# Designing a nanobody against a ferredoxin domain oxidoreductase

The target is a ferredoxin domain oxidoreductase from Sphingomonadaceae.

Target sequence: MVSIESEVAIITADLEVVLGGTDHNLSWSSAHSLVAVMLQADLTPPFSCLVGKCGACLCTLVEGQVSMDHNEVLDDGDIAEGYVLGCQAKPLTPNVKITFD

Starting nanobody, numbered sequentially along its chain: QVQLVESGGGLVQAEGSLRLSCLVSGDISSIFAMGWYRQAPGKQREFVARIHRSGRIDYADSVRGRFTISKDNSKKTLYLQMGSLQPEDTAVYYCRLLAYGDYWGQGTQVTVSS

Here is the predicted structure of the unmutated complex.
């Protein structure tokens, strides 16, 4: 009998997200993208493809760090400026601030 | 709905200059970055220059000091002033707009003869 234990490390961040001039404070699990957690909170973030091939979900990282599961849009210079594909973003730090404005 | 139209390309002698223009039209709510990329025959498209909405400007090392990117918000136009042109600058130059979407122009040919 083979015992299988799998656990994906889940990082939960305190997310401050600015959308349409309004600040929102959400709990953001690394199990979900930024766009997904915003949709669960009944917010209306911009998106289209959801797979990292377009730029519809663009936002800017103000504080903290995120990863992107897939990115065919942003080059190294865009990432250095803090641009993020919100549909692909997962938190890497316990406090994250993002703006869509 | 968003359209980018490049102009100003052509044939120029080495050490010459060209000014590229990119007219932006359509319904654009926010611009994150505007820039120029180029693709030489048989090569991958490469970054040339970029203006971020913060005002920060980046250049590829290969063009730093020779090219100048600028914009005129009233004319919705992005510019690339290319000086000290060399044959290796020969490529199709593309305008790019990063604005809740990743938009590219059709390109304008720049050919630098030796």
């Amino acid at each position: 009998m083979v015992s299988i234990e799998s656990e994906v490390a889940i990082i939960t961040a305190d997310l401050e997200v600015v959308l349409g001039g309004t600040d929102h404070n959400l709990s953001w699990s690394s199990a979900h993208s930024l766009v997904a957690v915003m949709l669960q909170a009944d917010l209306t973030p911009p998106f289209s493809c959801l797979v990292g091939k377009c730029g519809a979900c663009l936002c800017t990282l103000v504080e903290g760090q995120v990863s992107m599961d897939h990115n065919e849009v942003l080059d190294d210079g865009d990432i250095a400026e803090g641009y993020v594909l919100g549909c692909q973003a997962k938190p890497l730090t316990p406090n994250v601030k993002i703006t869509f404005d | 709905q968003v359209q980018l139209v490049e102009s100003g390309g052509g044939l120029v002698q080495a050490e010459g200059s060209l000014r590229l223009s990119c007219l932006v039209s359509g319904d654009i709510s926010s611009i994150f970055a505007m820039g120029w990329y180029r693709q030489a025959p048989g090569k991958q498209r490469e970054f040339v220059a970029r203006i971020h909405r913060s005002g920060r400007i980046d250049y590829a090392d290969s063009v730093r000091g020779r090219f100048t990117i600028s914009k005129d918000n009233s004319k919705k136009t992005l510019y690339l002033q290319m000086g000290s042109l060399q044959p290796e600058d020969t490529a199709v130059y593309y305008c790019r707009l990063l604005a809740y979407g990743d938009y590219w122009g059709q390109g304008t040919q720049v050919t630098v003869s030796s």

All structures and binding effects here are computed predictions, not experimental measurements.

## CDR2 and its partner loops

Binder Arg56, in CDR2, forms a salt bridge with target Glu81. What does Arg56Asn do?

Result: The mutation is predicted to be strongly damaging, and the starting design remains the running best. No reliable binding arrangement emerges. Losing the charge pair may contribute in this background, but there are no new contacts to explain the size of the effect.

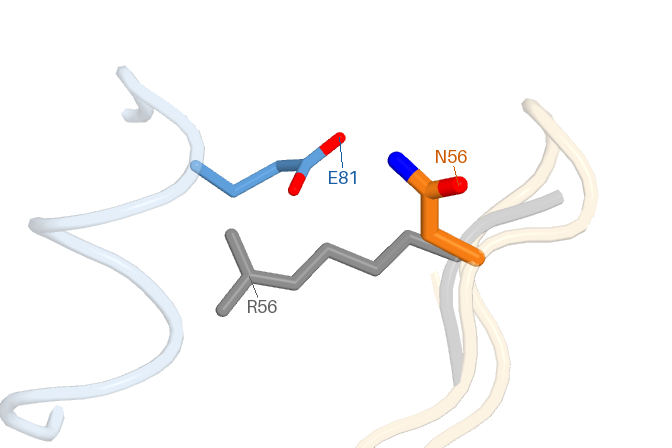
Arg56Asn overlaid on the earlier design's pose near target Glu81, with the old side chain gray, the new one orange and target residues blue. In every panel, a dashed line is a polar contact in that particular model; only those that persist from model to model count as bonds in the text.

Binder Ser54 hydrogen-bonds to target Glu81, while binder Gly101, in CDR3, shares a backbone hydrogen bond with target Gly55. How do Ser54Asp and Gly101Asp fare together?

Result: The predicted effect is strongly negative, and the nanobody's placement is uncertain. Aspartate at 54 probably repels target Glu81, and a side chain at 101 may crowd the target loop. Either could be responsible.

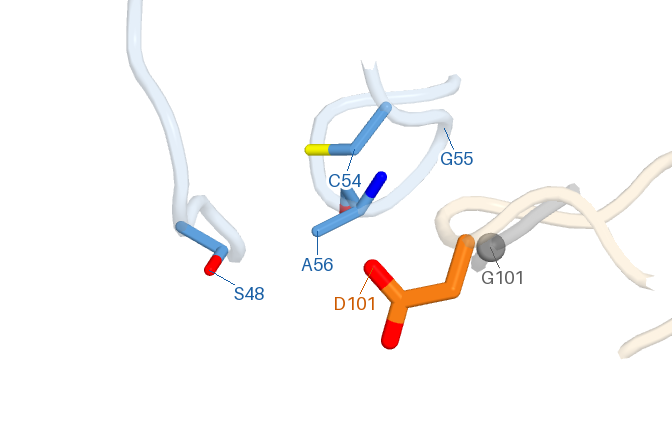
Gly101Asp overlaid on the earlier pose, with target Ser48, Cys54, Gly55 and Ala56.

Binder His52 rests against target Glu81 and Tyr83, hydrogen-bonding to the latter. What follows from His52Trp together with Gly101Ala, at the glycine bonded to target Gly55?

Result: This variant is predicted to be severely damaging and yields no dependable complex. Both mutations add bulk, so crowding at either site is plausible.

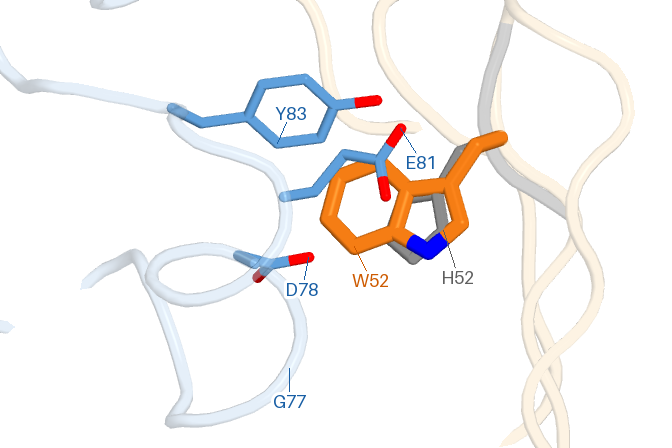
His52Trp overlaid on the earlier pose, with target Gly77, Asp78, Glu81 and Tyr83.

## The target's strands and neighboring acidic patch

Binder Phe32, in CDR1, lies against target Leu58, Cys59 and Tyr83, and its backbone hydrogen-bonds to that tyrosine. Binder Asp102 touches target Val73. What is the effect of Phe32Leu with Asp102Trp?

Result: A strongly negative effect is predicted, with no trustworthy binding geometry. Leucine may cover the target's strands less fully than an aromatic ring, and tryptophan may be too large beside target Val73.

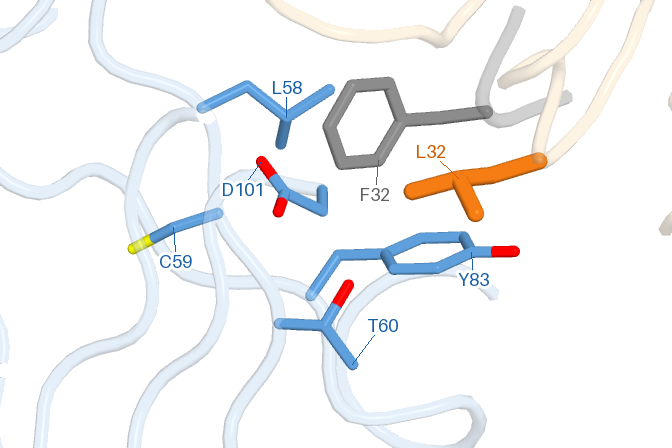
Phe32Leu with target Leu58, Cys59, Thr60, Tyr83 and Asp101.

In CDR3, binder Arg96 forms a salt bridge with target Asp78 and a hydrogen bond to the backbone of target Val73. Binder Leu98 nestles among target Leu58, Leu74 and Tyr83. How does a variant with Arg96Ile and Leu98Trp compare?

Result: The pair is predicted to be highly damaging, and the complex cannot be modelled reliably. Isoleucine cannot supply arginine's polar interactions, while tryptophan may overfill the hydrophobic site.

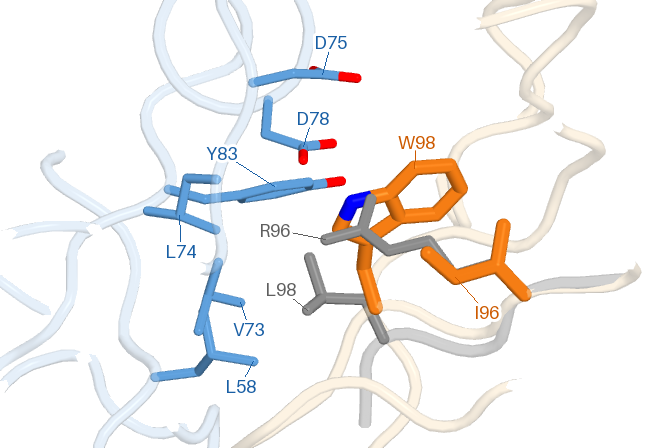
Leu98Trp and Arg96Ile overlaid on the earlier pose, with target Leu58, Val73, Leu74, Asp78 and Tyr83.

Binder Arg50 forms salt bridges with target Asp75 and Asp78 and leans on target Gly77. Binder Asp102 touches target Val73. What happens with Arg50Lys and Asp102Leu?

Result: The variant is predicted to be advantageous and becomes the running best. Lys50 keeps the salt bridges but drops the glycine contact. Leu102 still meets target Val73 and adds a backbone hydrogen bond with target Cys54. Leucine plausibly suits a valine neighbor better and removes a negative charge near an acidic surface, although neither mutation is tested alone.

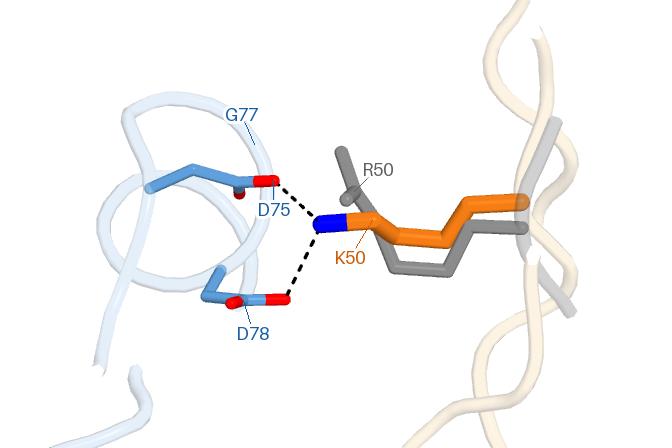
Arg50Lys with target Asp75, Gly77 and Asp78.

Binder His52 contacts target Glu81 and Tyr83, whereas binder Asp58 only grazes target Gly77. What do His52Asp and Asp58Leu do together?

Result: Their predicted effect is strongly negative, leaving the binding mode unresolved. A likely cause is replacing the histidine ring with a carboxylate beside target Glu81, though the new leucine may also contribute.

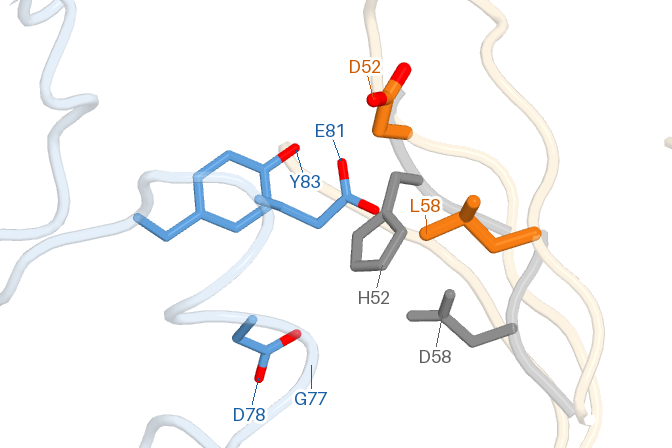
His52Asp and Asp58Leu with target Gly77, Asp78, Glu81 and Tyr83.

## Around target Leu58

Binder Tyr100 lies against target Leu58 and hydrogen-bonds to the backbone of target Phe100. What results from Tyr100Ala together with Asp58Pro, at the binder position that skims target Gly77?

Result: The predicted effect is positive, and both mutations join the running best. Pro58 makes no lasting target contact, and Ala100 only brushes target Gly55 and Ala56. The contacts do not explain the gain. Removing another negative charge, or stiffening CDR2 with proline, might help.

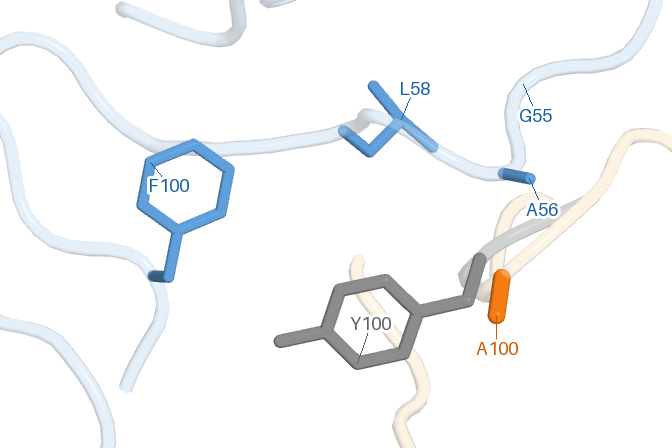
Tyr100Ala with target Gly55, Ala56, Leu58 and Phe100.

Binder Phe32 covers target Leu58, Cys59 and Tyr83, and binder Arg56 pairs with target Glu81. How do Phe32Leu and Arg56Lys fare?

Result: This combination is predicted to be damaging. Lys56 preserves the salt bridge. Leu32 keeps its contact and backbone hydrogen bond with target Tyr83 but no longer reaches target Leu58 or Cys59, which makes the missing ring the likelier cause.

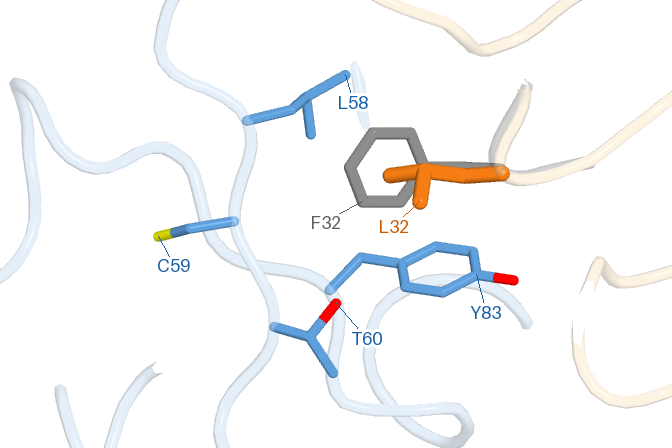
Phe32Leu with target Leu58, Cys59, Thr60 and Tyr83.

Binder Ala100 has only glancing contact with target Gly55 and Ala56. What does Ala100Arg do?

Result: The mutation is predicted to be advantageous and is carried into the running best. Arg100 lies against target Pro46 and Ala56 and hydrogen-bonds to the backbone of target Ala56, Leu58 and Phe100. The long side chain probably helps by reaching backbone carbonyls that accept hydrogen bonds from its guanidinium group. Its positive charge may also suit this acidic target.

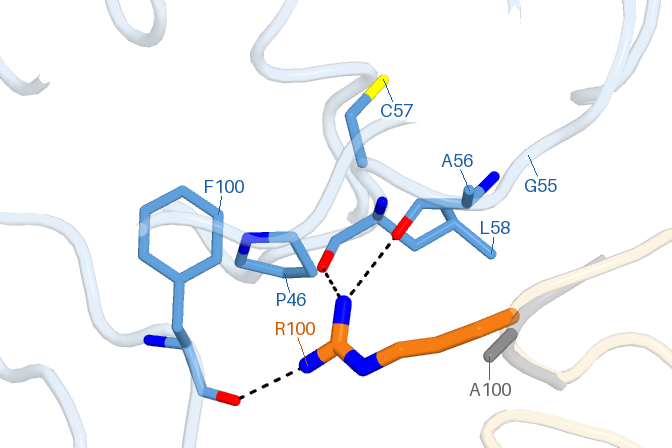
Ala100Arg with target Pro46, Ala56, Leu58 and Phe100.

## The acidic helix and adjoining loops

Binder Arg96 links target Asp78 and the backbone of target Val73. What is the effect of Arg96Glu?

Result: A negative effect is predicted. Glu96 holds no stable contact with the target, presumably because a carboxylate neither pairs with aspartate nor donates a hydrogen bond to a backbone carbonyl.

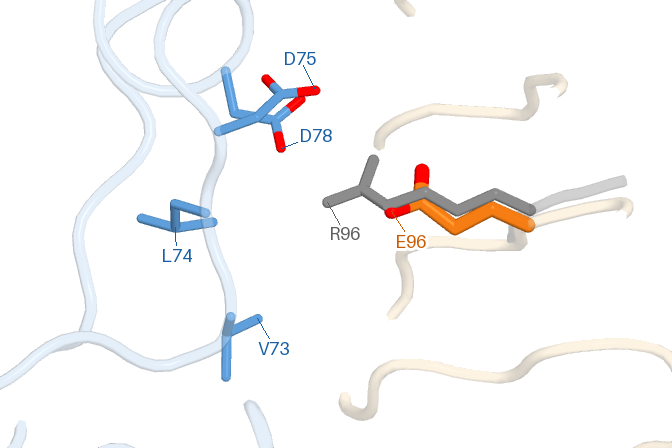
Arg96Glu with target Val73, Leu74, Asp75 and Asp78.

Binder Arg56 still forms its salt bridge with target Glu81. How does Arg56Asn fare in the current running best?

Result: Here it is predicted to be tolerated, with about the same outcome, and is not carried forward. Asn56 hydrogen-bonds to target Glu81. The same mutation is predicted to be strongly damaging in the starting design, so the intervening changes may have made the interface less dependent on this salt bridge.

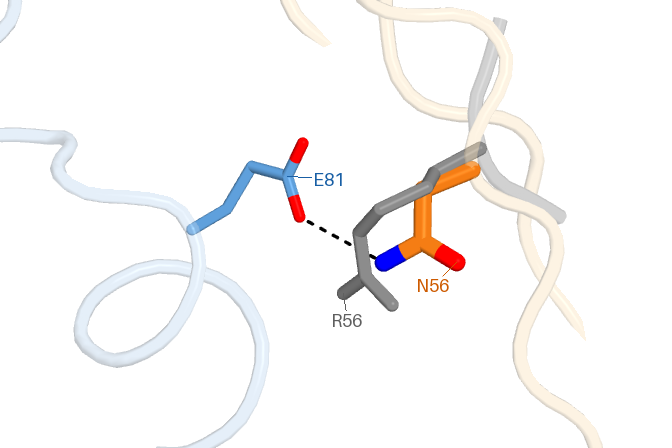
Arg56Asn with target Glu81.

Binder Arg96 engages the side chain of target Asp78 and the backbone of target Val73. What happens with Arg96Asn?

Result: The predicted effect is strongly negative. Asn96 has no persistent target contact, and its neighbors shift. Binder His52 gains contacts with target Gly77 and Asp78 but loses its hydrogen bond to target Tyr83. Binder Arg56 settles against target Glu81, and binder Phe32 leaves target Cys59. Asparagine is probably too short to replace arginine, though it is unclear why it fares worse than glutamate.

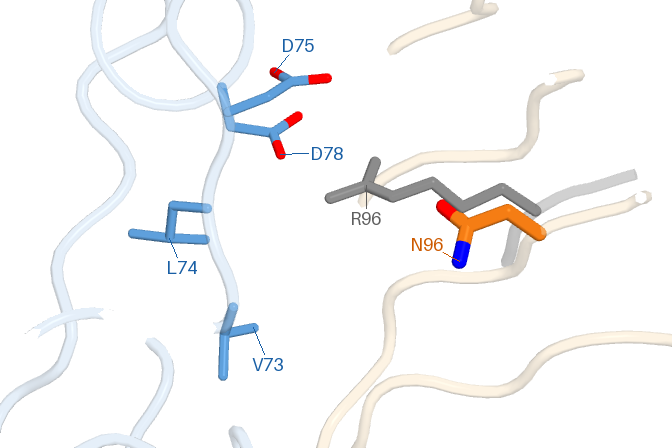
Arg96Asn with target Val73, Leu74, Asp75 and Asp78.

Binder His52 touches target Glu81 and hydrogen-bonds to target Tyr83, while binder Gly101 now just skims target Cys54, Gly55 and Ala56. What do His52Phe and Gly101Leu do?

Result: Together they are predicted to be severely damaging. Phe52 contacts target Gly77, Asp78, Glu81 and Tyr83 without the hydrogen bond, and Leu101 only brushes target Cys54. Binder Arg100 gains a backbone hydrogen bond with target Ala56 but loses target Pro46, and binder Phe32 loses target Cys59. The missing polar bond or a displaced CDR3 may outweigh phenylalanine's wider contact.

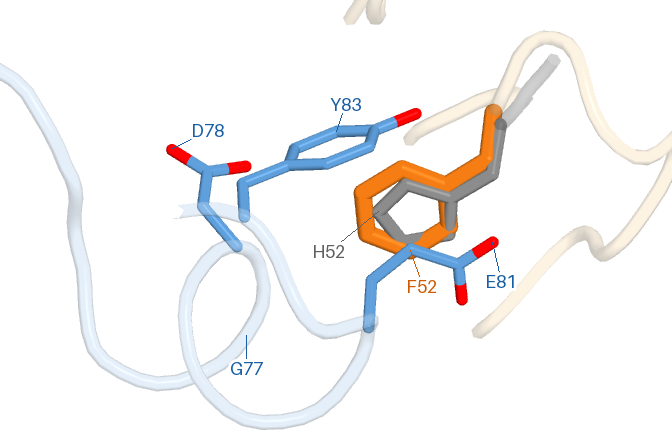
His52Phe with target Gly77, Asp78, Glu81 and Tyr83.

Binder Leu98 sits among target Leu58, Leu74, Asp78 and Tyr83, and binder Gly101 lightly meets the target loop from Cys54 to Ala56. How do Leu98Ala and Gly101Ser fare?

Result: A strongly negative effect is predicted, and no convincing complex emerges. Alanine probably leaves a hydrophobic gap. Serine may also disturb a loop shape that depends on glycine's flexibility.

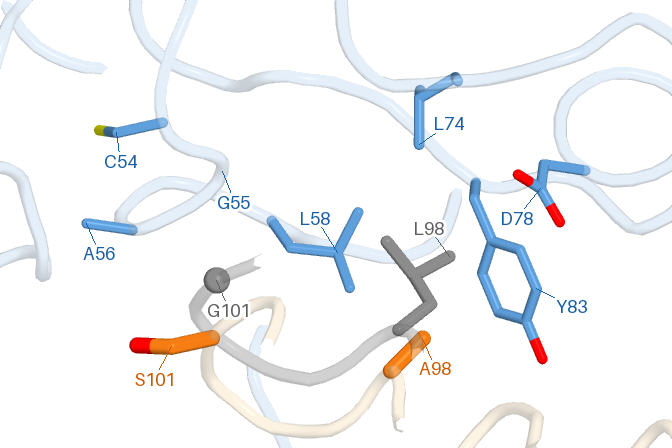
Leu98Ala and Gly101Ser with target Cys54, Gly55, Ala56, Leu58, Leu74, Asp78 and Tyr83.

## CDR1, CDR2 and the charged contacts

Binder Ser30, in CDR1, has no regular target partner, while binder Arg56 pairs with target Glu81. What follows from Ser30Asp with Arg56Asn?

Result: The variant is predicted to be tolerated, and the running best stays unchanged. Asp30 finds no partner either, and Asn56 again hydrogen-bonds to target Glu81. An added negative charge appears to cost little at a position outside the contact surface.

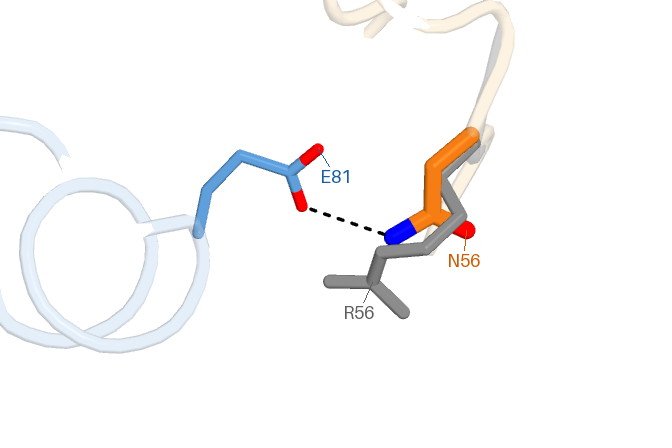
Arg56Asn beside target Glu81.

In the running best, binder Arg53 makes only faint contact with target Tyr83 and Asp101. What does Arg53Lys do?

Result: The predicted effect is roughly neutral, so arginine stays. Lys53 hydrogen-bonds to the backbone of target Asp101, as arginine does in the starting design. Either long, basic side chain seems adequate here.

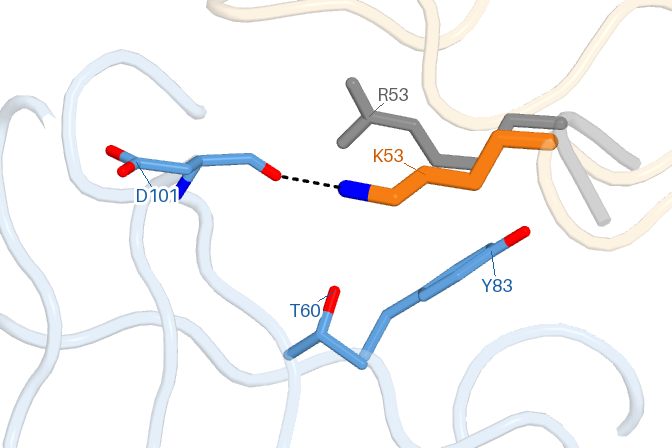
Arg53Lys with target Thr60, Tyr83 and Asp101.

Binder Lys50 pairs with target Asp75 and Asp78, and binder Arg96 engages target Asp78 and the Val73 backbone. How does a variant with Lys50Arg and Arg96Ile compare?

Result: It is predicted to be highly damaging, with no dependable placement on the target. Because arginine at 50 forms those salt bridges in the starting design, the loss of Arg96 is the likelier cause, in line with the single mutations there.

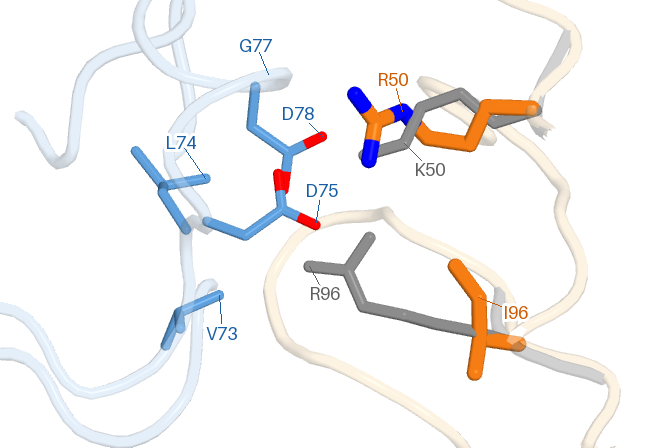
Lys50Arg and Arg96Ile overlaid on the earlier pose, with target Val73, Asp75, Gly77 and Asp78.

Binder Met34, in CDR1, makes no sustained contact with the target. What is the effect of Met34Glu?

Result: The mutation is predicted to be tolerated, bringing no clear change, and is not kept. Glu34 does not engage the target either, which probably explains the neutral outcome.

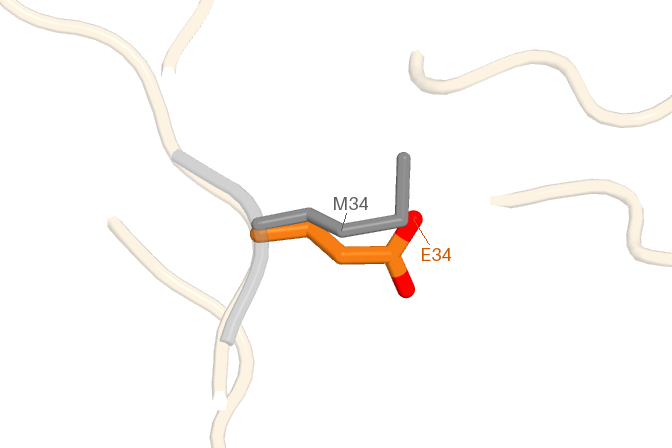
Met34Glu, with no target residue near enough to be drawn.

## The whole interface

The overall best design carries Arg50Lys, Asp58Pro, Tyr100Arg and Asp102Leu. Their combined predicted effect relative to the start is strongly positive, and the interface is modelled with confidence.

Final sequence: QVQLVESGGGLVQAEGSLRLSCLVSGDISSIFAMGWYRQAPGKQREFVAKIHRSGRIPYADSVRGRFTISKDNSKKTLYLQMGSLQPEDTAVYYCRLLARGLYWGQGTQVTVSS

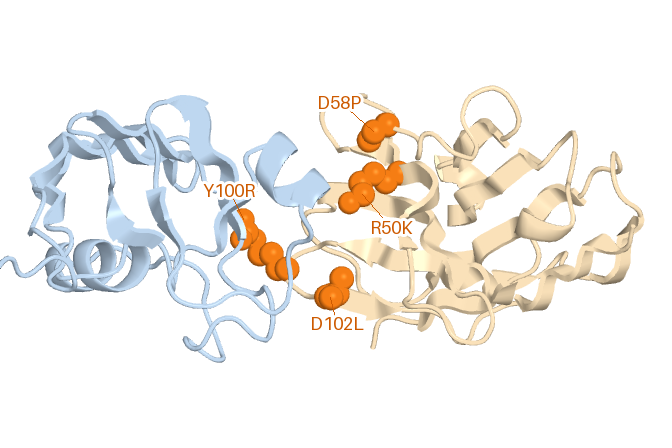
The final complex, with the target pale blue, the binder pale orange and side chains that differ from the start shown as orange spheres.

The predictions favor a binder that meets target Asp75 and Asp78 with long, basic side chains, here Lys50 and Arg96, supported by a hydrogen bond from framework Tyr37. They also favor arginine over alanine at binder position 100, where it reaches the target backbone. Positions 96 and 100 have the clearest support, because single mutations isolate their effects.

Around target Leu58 and Tyr83, the favored binder residues are aromatic Phe32, medium-sized hydrophobic Leu98 and hydrogen-bonding His52. Further along CDR3, they are the small Gly101 and a leucine at 102 against target Val73. These preferences are inferred from paired mutations. Binder Ser54 and Arg56 supply hydrogen-bond donors for target Glu81, with asparagine at 56 tolerated only in the improved background. Binder positions 30, 34 and 53 accept the mutations tried.

The predictions argue against replacing binder Arg96, placing acidic side chains next to target Glu81, removing the ring at binder position 32, greatly enlarging or shrinking binder Leu98, and adding a side chain at binder position 101.